# A minibinder against an antibiotic biosynthesis monooxygenase

The target is an antibiotic biosynthesis monooxygenase from a Rhodospirillales bacterium.

Target sequence: MAKFVVVVLFKAKPGHLEEIRSLMMANAEISVAEEENCYQFDVVRRQDDENAFIFYETYKDLASFEYHLTTDHSIAFNAKLKEMGDKTERIPMRCEMISG

Starting binder sequence: QPSPFAGIKEDISDETRQEIIEQLEDFLENLTLPPAVRARLEELAAALKAGENFFAVLRRMGSFRSIN

Predicted structure:
């Protein structure tokens, strides 16, 4: 049962999405495929902005999310974002699952 | 199956390299990690300090681990 949820508002400046797209998608797909306690990692694109996304991530608990931060796919994605600097914006929100 | 890092040939900047090293050291200091994960982060941090290409290190180290 997922107790810990992360919602991320993510945006790339116009013309810079392709620099991050493959690592963004790999992070999402590999997290679910390889991390026993990452139950969901959806990447949705906003209908009103092709460069704006929401990540909906669910984990067993905080420790499972902290493990996620140490994985190769998470570290690579975050390293590329640091390299890109202000070409991207990320606003993470850590949440508690209160339904179910 | 090809590595998700295959084909990434460019390296990160020296500034980003230092930031990643600091992040890894923070994880090692502040998180309770399984021994294999700890060893992997130590290896990555050491390789980055030695100046190795970031994505090449990840390709060489090449496995994804579950918490189990």
């Amino acid at each position: 049962m997922a107790k810990f949820v992360v919602v991320v508002l993510f945006k790339a400046k116009p013309g810079h999405l392709e620099e991050i797209r493959s690592l963004m998608m790999a992070n999402a797909e590999i997290s679910v495929a390889e991390e026993e306690n990452c139950y969901q990692f959806d990447v949705v694109r906003r209908q009103d902005d092709e460069n704006a996304f929401i990540f909906y991530e669910t984990y067993k608990d905080l420790a499972s999310f902290e493990y996620h931060l140490t994985t190769d796919h998470s570290i690579a994605f975050n390293a590329k974002l640091k390299e890109m600097g202000d070409k991207t914006e990320r606003i993470p929100m850590r949440c508690e699952m209160i339904s179910g | 199956q090809p590595s998700p890092f295959a084909g990434i040939k460019e390296d990160i900047s020296d500034e980003t390299r230092q930031e990643i090293i600091e992040q890894l050291e923070d994880f090692l200091e502040n998180l309770t990690l399984p021994p294999a994960v700890r060893a992997r982060l130590e290896e990555l941090a050491a390789a980055l300090k030695a100046g190795e290409n970031f994505f090449a290190v990840l390709r060489r180290m090449g496995s994804f681990r579950s918490i189990n």

Every structure described here, and every gain, loss or tie, is a computational estimate rather than a measurement.

## The binder's tail and helices

R65K is predicted to have essentially no effect on binding, so the starting design remains the reference, the best design so far. R65, in the binder's C-terminal tail, only grazes the target's E34 and Y67, and lysine makes no lasting contact. Both are long, positively charged side chains, and there seems to be little here to lose.

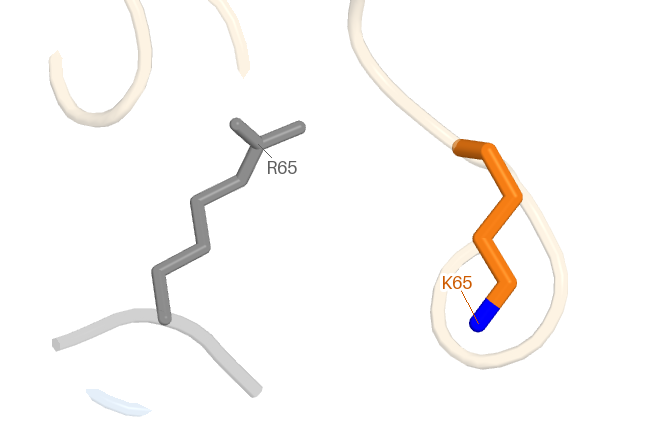
R65K, with the old side chain in gray laid onto the new pose, the new one in orange, and no target residues (blue in other close-ups) near enough to draw. Here and below, any dashes link polar atoms that lie close in one sampled model; some don't hold up in repeat predictions, and the text doesn't count them.

The next change is R40H+F54V+F55Y, and its predicted effect is a tighter hold on the target. In the binder's second helix, H40 replaces a salt bridge to the target's D72 with a hydrogen bond. In the third helix, V54 gives up the phenylalanine's contacts with the target's I75, A76 and A79, while Y55 leaves the target's L23 to lie against A76 and hydrogen-bond to the backbone of K80. The binder's F5 also picks up the target's H73, and its T16 picks up K82. No single change can take the credit, but all are carried into the new reference.

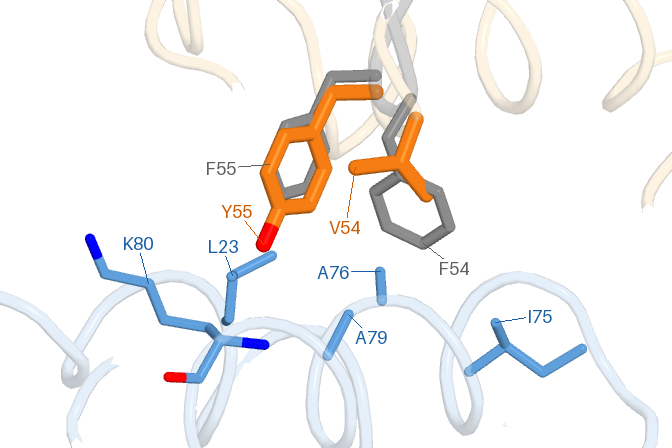
F54V and F55Y beside the target's L23, I75, A76, A79 and K80.

Carrying I20Q+F27D+V37F, the binder is expected to be far weaker than the reference, and it has no reliable placement on the target. The original residues all make nonpolar contacts: I20 with the target's A79 and K82, F27 with L69 and T70, and V37 with Y67. Polar or charged replacements may be costly to bury, and phenylalanine may crowd the valine's space, but these effects cannot be separated.

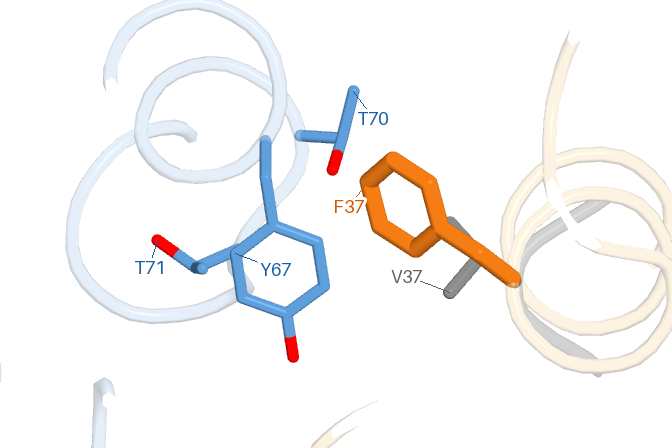
V37F laid onto the reference pose, near the target's Y67, T70 and T71.

## Around the target's A76, K80 and E83

Y55I is predicted to be strongly unfavorable. The reference tyrosine rests against the target's A76 and hydrogen-bonds to the K80 backbone; with isoleucine, no dependable complex emerges. The starting phenylalanine bound in the model without that hydrogen bond, so the likelier problem is the loss of a large, flat ring. A nonpolar side chain is not enough.

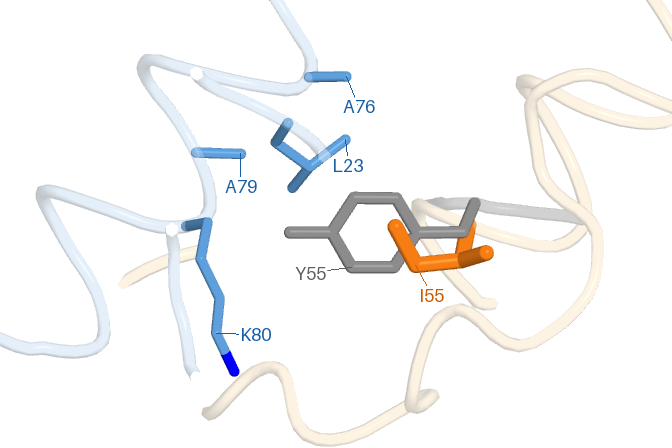
Y55I laid onto the reference pose, with the target's L23, A76, A79 and K80.

With L24A+L31I+Y55H, the modelled hold on the target is much looser, and the binding geometry becomes uncertain. In the reference, the binder's L24 only brushes the target's I75, while loop residue L31 lies against E66. Histidine keeps a ring at position 55, but a smaller, more polar one that may cover A76 poorly. Trimming L24 could also disturb the binder's own packing.

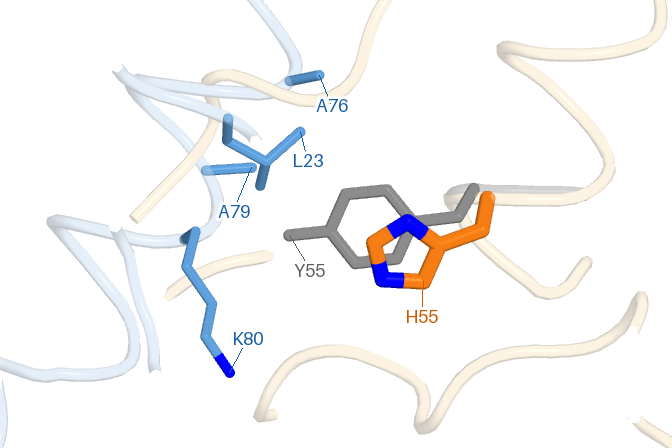
Y55H laid onto the reference pose, with the target's L23, A76, A79 and K80.

The variant carrying S13R+I20Q+R65Y is predicted to bind far more weakly, with no trustworthy pose. The binder's S13, just before the first helix, hydrogen-bonds to the target's E83 through both backbone and side chain. Arginine complements that charge but probably cannot copy the short-range geometry. In this reference, R65 hydrogen-bonds to the target's Y67 and the T70 backbone, so it too has something to lose. I20Q again puts a polar group beside the target's A79, though never as the only change.

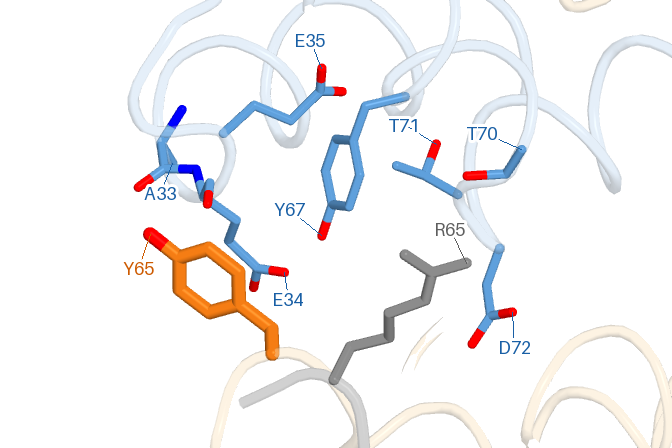
R65Y laid onto the reference pose, near the target's E34, Y67, T70 and D72.

## Around the target's T70

F27I comes out as highly unfavorable in the prediction. F27 extends from the binder's first helix across the target's L69 and T70, and without it the binder cannot be placed with confidence. This lone change pins the loss on position 27. Isoleucine is shorter and branches next to the backbone, so it presumably cannot supply the same broad contact surface.

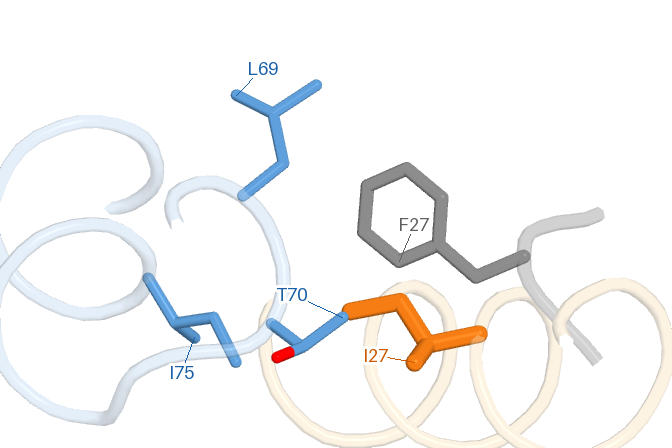
F27I beside the target's L69, T70 and I75.

The change Q23L+L33M+L41R loosens the predicted hold. The binder's position 23 trades a hydrogen bond to the target's N78 for nonpolar contact with T70, and M33 loses the leucine's faint touch on T70. R41, in the second helix, stays against T70 and adds hydrogen bonds to its side chain and backbone. The binder's E15 and E19 gain salt bridges to the target's K82, and its T16 shifts from E83 to A79.

Meanwhile, the binder's I20 comes away from the target's A79, and L44 from I75. The new polar contacts apparently do not repay what is lost, perhaps because charged groups must shed water to form them.

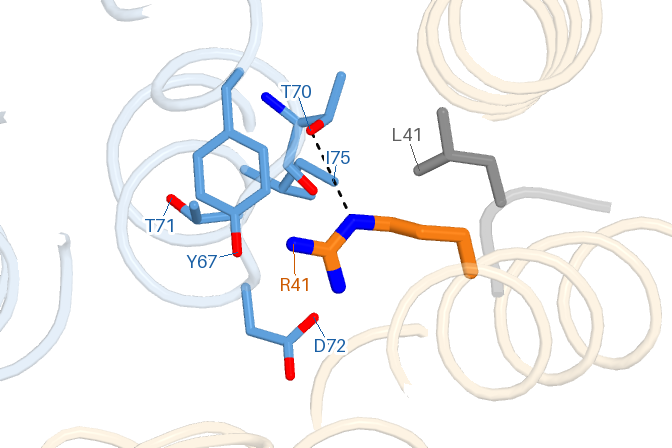
L41R among the target's Y67, T70, T71, D72 and I75.

## The binder's first loop and its helical face

Carrying I12H alone, the binder is expected to be much weaker than the reference, and its position on the target is unresolved. I12, in the loop before the first helix, lies against the target's E83. Even glutamate has a nonpolar stem that an aliphatic side chain can cover. Histidine's polar ring may fit that stem badly or unsettle the neighboring S13.

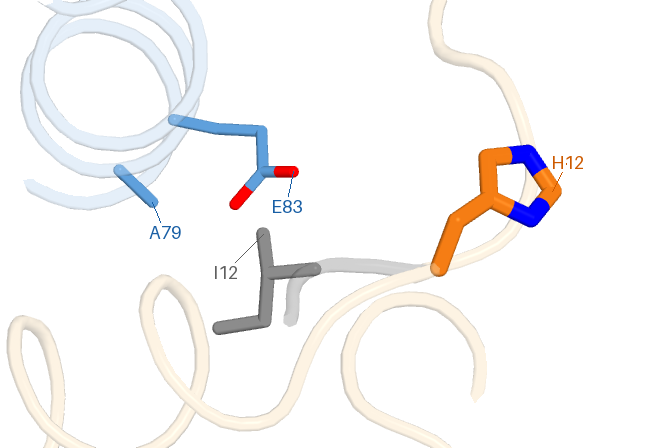
I12H laid onto the reference pose, near the target's A79 and E83.

I12V+L41V is predicted to be unfavorable, although the complex still forms in the model. V12 keeps the contact with the target's E83, whereas V41 only just reaches T70, which leucine covered. The binder's L58 gains contact with the target's I75, without rescuing the variant. The weakened contact makes position 41 the likelier cause, but the changes are not tested separately.

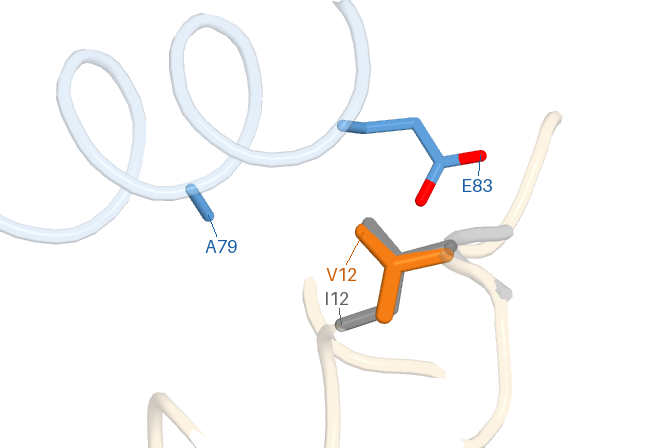
I12V beside the target's A79 and E83.

For E10H+L33P+L58A, the computed hold is far looser and no convincing pose is found. The binder's E10 forms a salt bridge with the target's K80, which histidine would not preserve. L58, in the third helix, sits against the target's D72 and A76, where alanine would probably leave a gap. L33 scarcely meets the target's T70, but proline could reshape its loop. Any of these might contribute.

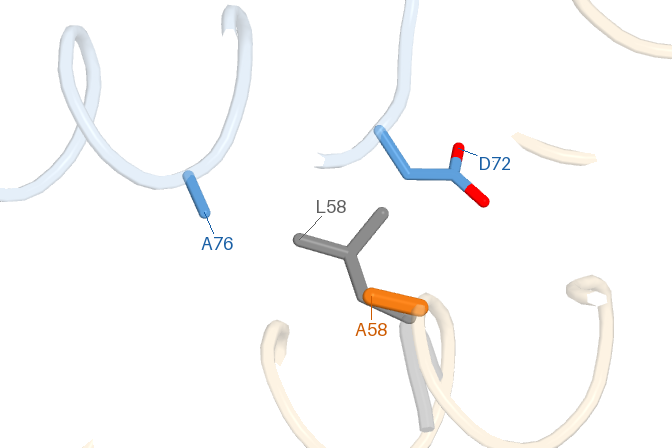
L58A laid onto the reference pose, with the target's D72 and A76.

## Along the target's Y67 to A76

With F27Y+L58Y, the binder is predicted to be far weaker than the reference and lacks a well-defined placement. Tyrosine adds a hydroxyl to the ring that meets the target's L69 and T70, and puts a much bulkier group where L58 meets D72 and A76. An unpaired buried hydroxyl or simple crowding could explain the loss; neither position can be singled out.

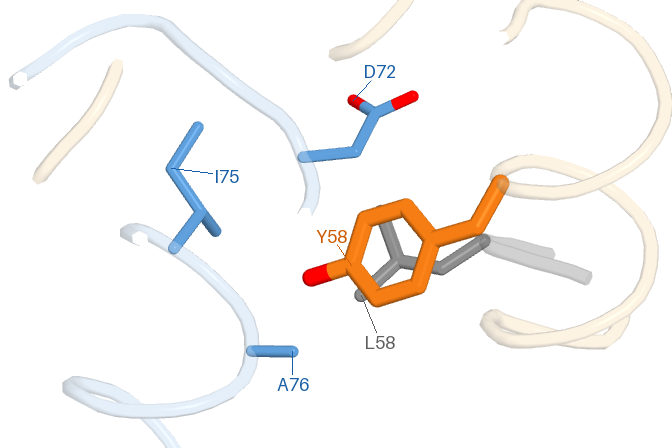
L58Y beside the target's D72, I75 and A76.

E19Q+V37I+L41V is strongly unfavorable in the model, leaving the pose in doubt. The binder's E19 only skims the target's K82, V37 lies against Y67, and L41 against T70. L41V has already appeared in a weaker variant, but that one retained a pose. The reference contacts do not explain why these conservative changes together cost so much.

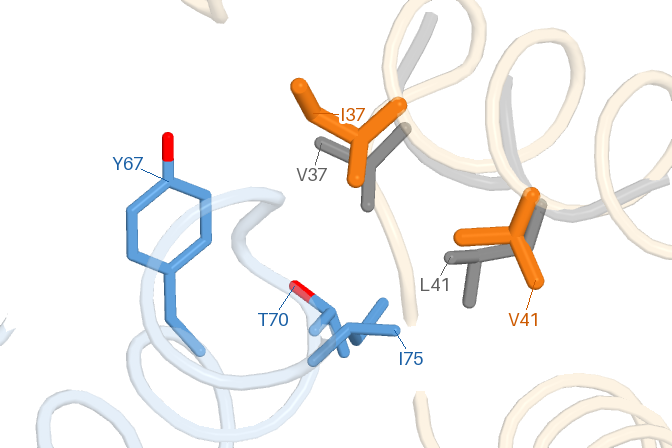
V37I and L41V near the target's Y67, T70 and I75.

The change E10D+H40Y gives a much looser predicted hold, with no credible arrangement of the complex. Aspartate keeps the binder's negative charge but may be too short to reach the target's K80. Tyrosine can donate a hydrogen bond, as H40 does to the target's D72, but its donor sits farther from the backbone. Reach may matter as much as chemical class at either site.

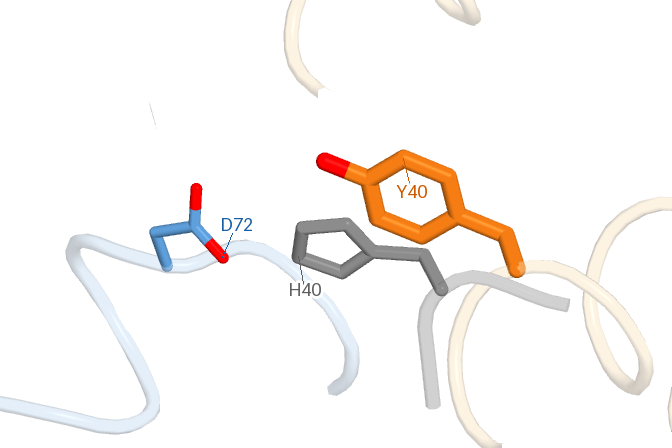
H40Y beside the target's D72.

## Around the target's A79

Carrying I20V, the binder is expected to be stronger than the reference, and this variant takes its place. In the first helix, valine keeps the contact with the target's A79 and drops the one with K82. Farther away, the binder's R65 gains a salt bridge to the target's D72. Removing a methyl group may let the helix settle more comfortably while staying nonpolar, although the local contacts alone do not account for the gain.

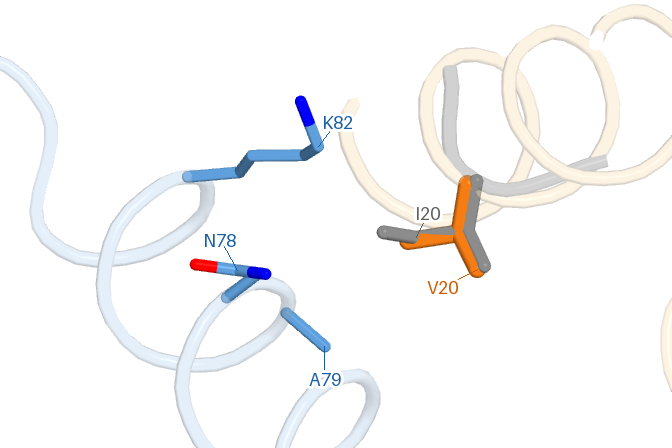
I20V beside the target's N78, A79 and K82.

I12N+L44N is predicted to be very unfavorable, and the binder loses its defined pose. I12 covers part of the target's E83, and L44, in the second helix, meets I75. Asparagine puts a polar amide into each nonpolar contact. The result agrees with I12H in suggesting that position 12 needs an aliphatic side chain, though L44N may be just as damaging.

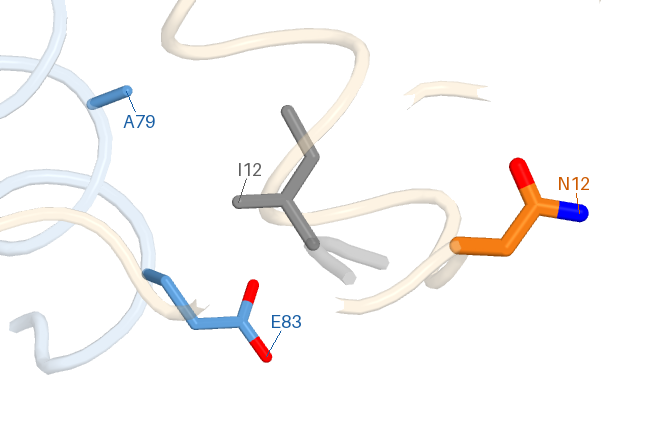
I12N laid onto the reference pose, near the target's A79 and E83.

With V54F+Y55F, the predicted hold tightens, and this variant becomes the reference. Both changes restore starting residues. Where valine had no steady contact, F54 spans the target's I75, A76 and A79. F55 gives up the tyrosine's contact with A76 and its hydrogen bonds to the A76 and K80 backbones, returning to the target's L23. The binder's F5 loses the target's H73, and R65 loses its salt bridge to D72.

Broad nonpolar coverage appears to outweigh those losses. In hindsight, R40H may have driven the earlier gain from R40H+F54V+F55Y, though it is never tested alone. Changes that succeed as a group are worth revisiting.

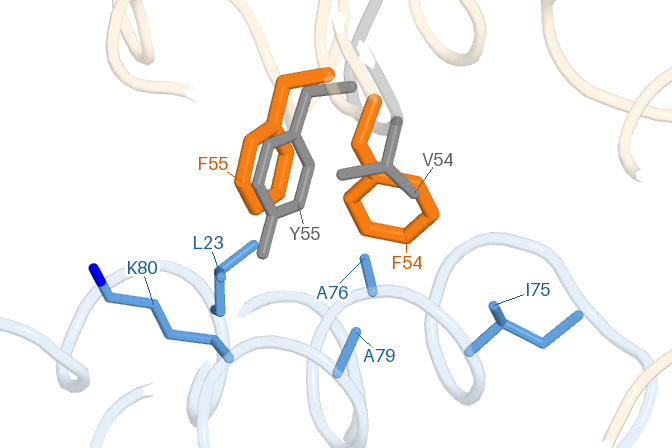
V54F and Y55F beside the target's L23, I75, A76, A79 and K80.

## The interface as a whole

The best design overall differs from the start only by I20V+R40H. It is predicted to bind far better, and its interface is modelled with confidence.

Final binder sequence: QPSPFAGIKEDISDETRQEVIEQLEDFLENLTLPPAVRAHLEELAAALKAGENFFAVLRRMGSFRSIN

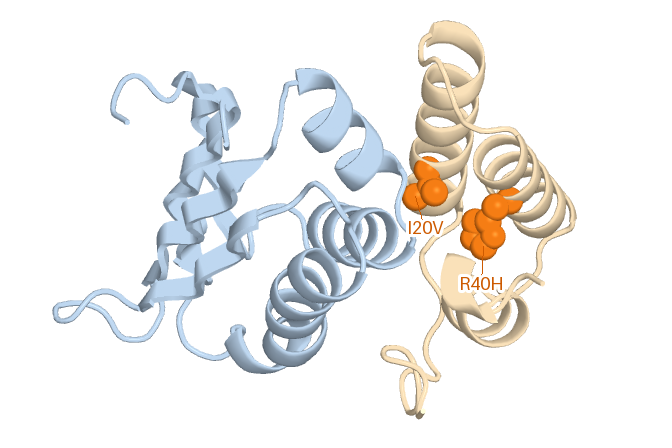
The final complex, with the target in pale blue, the binder in pale orange and the side chains that differ from the start as orange spheres.

The predictions favor close nonpolar coverage of the target's helical surface. Phenylalanines do much of this work: the binder's F27 on L69 and T70, F54 on I75, A76 and A79, F55 on L23, and F5 on L23, D72 and A76. Aliphatic binder residues fill in around them, with a compact V20 at the target's A79, I12 beside E83, and leucines at positions 41, 44 and 58 meeting T70, I75 and A76, respectively.

The favored polar contacts pair the binder's H40 with the target's D72, E10 with K80, and S13 and T16 with E83. The binder's R65 ends up in a salt bridge with the target's E34, but its shifting partners suggest a secondary role.

The clearest changes to avoid, each tested alone, are isoleucine in place of the rings at binder positions 27 and 55, and histidine at position 12. Grouped changes also argue, less firmly, against polar residues at positions 20 and 44, shortening L41, resizing L58, and trading nonpolar fit for extra hydrogen bonds or salt bridges.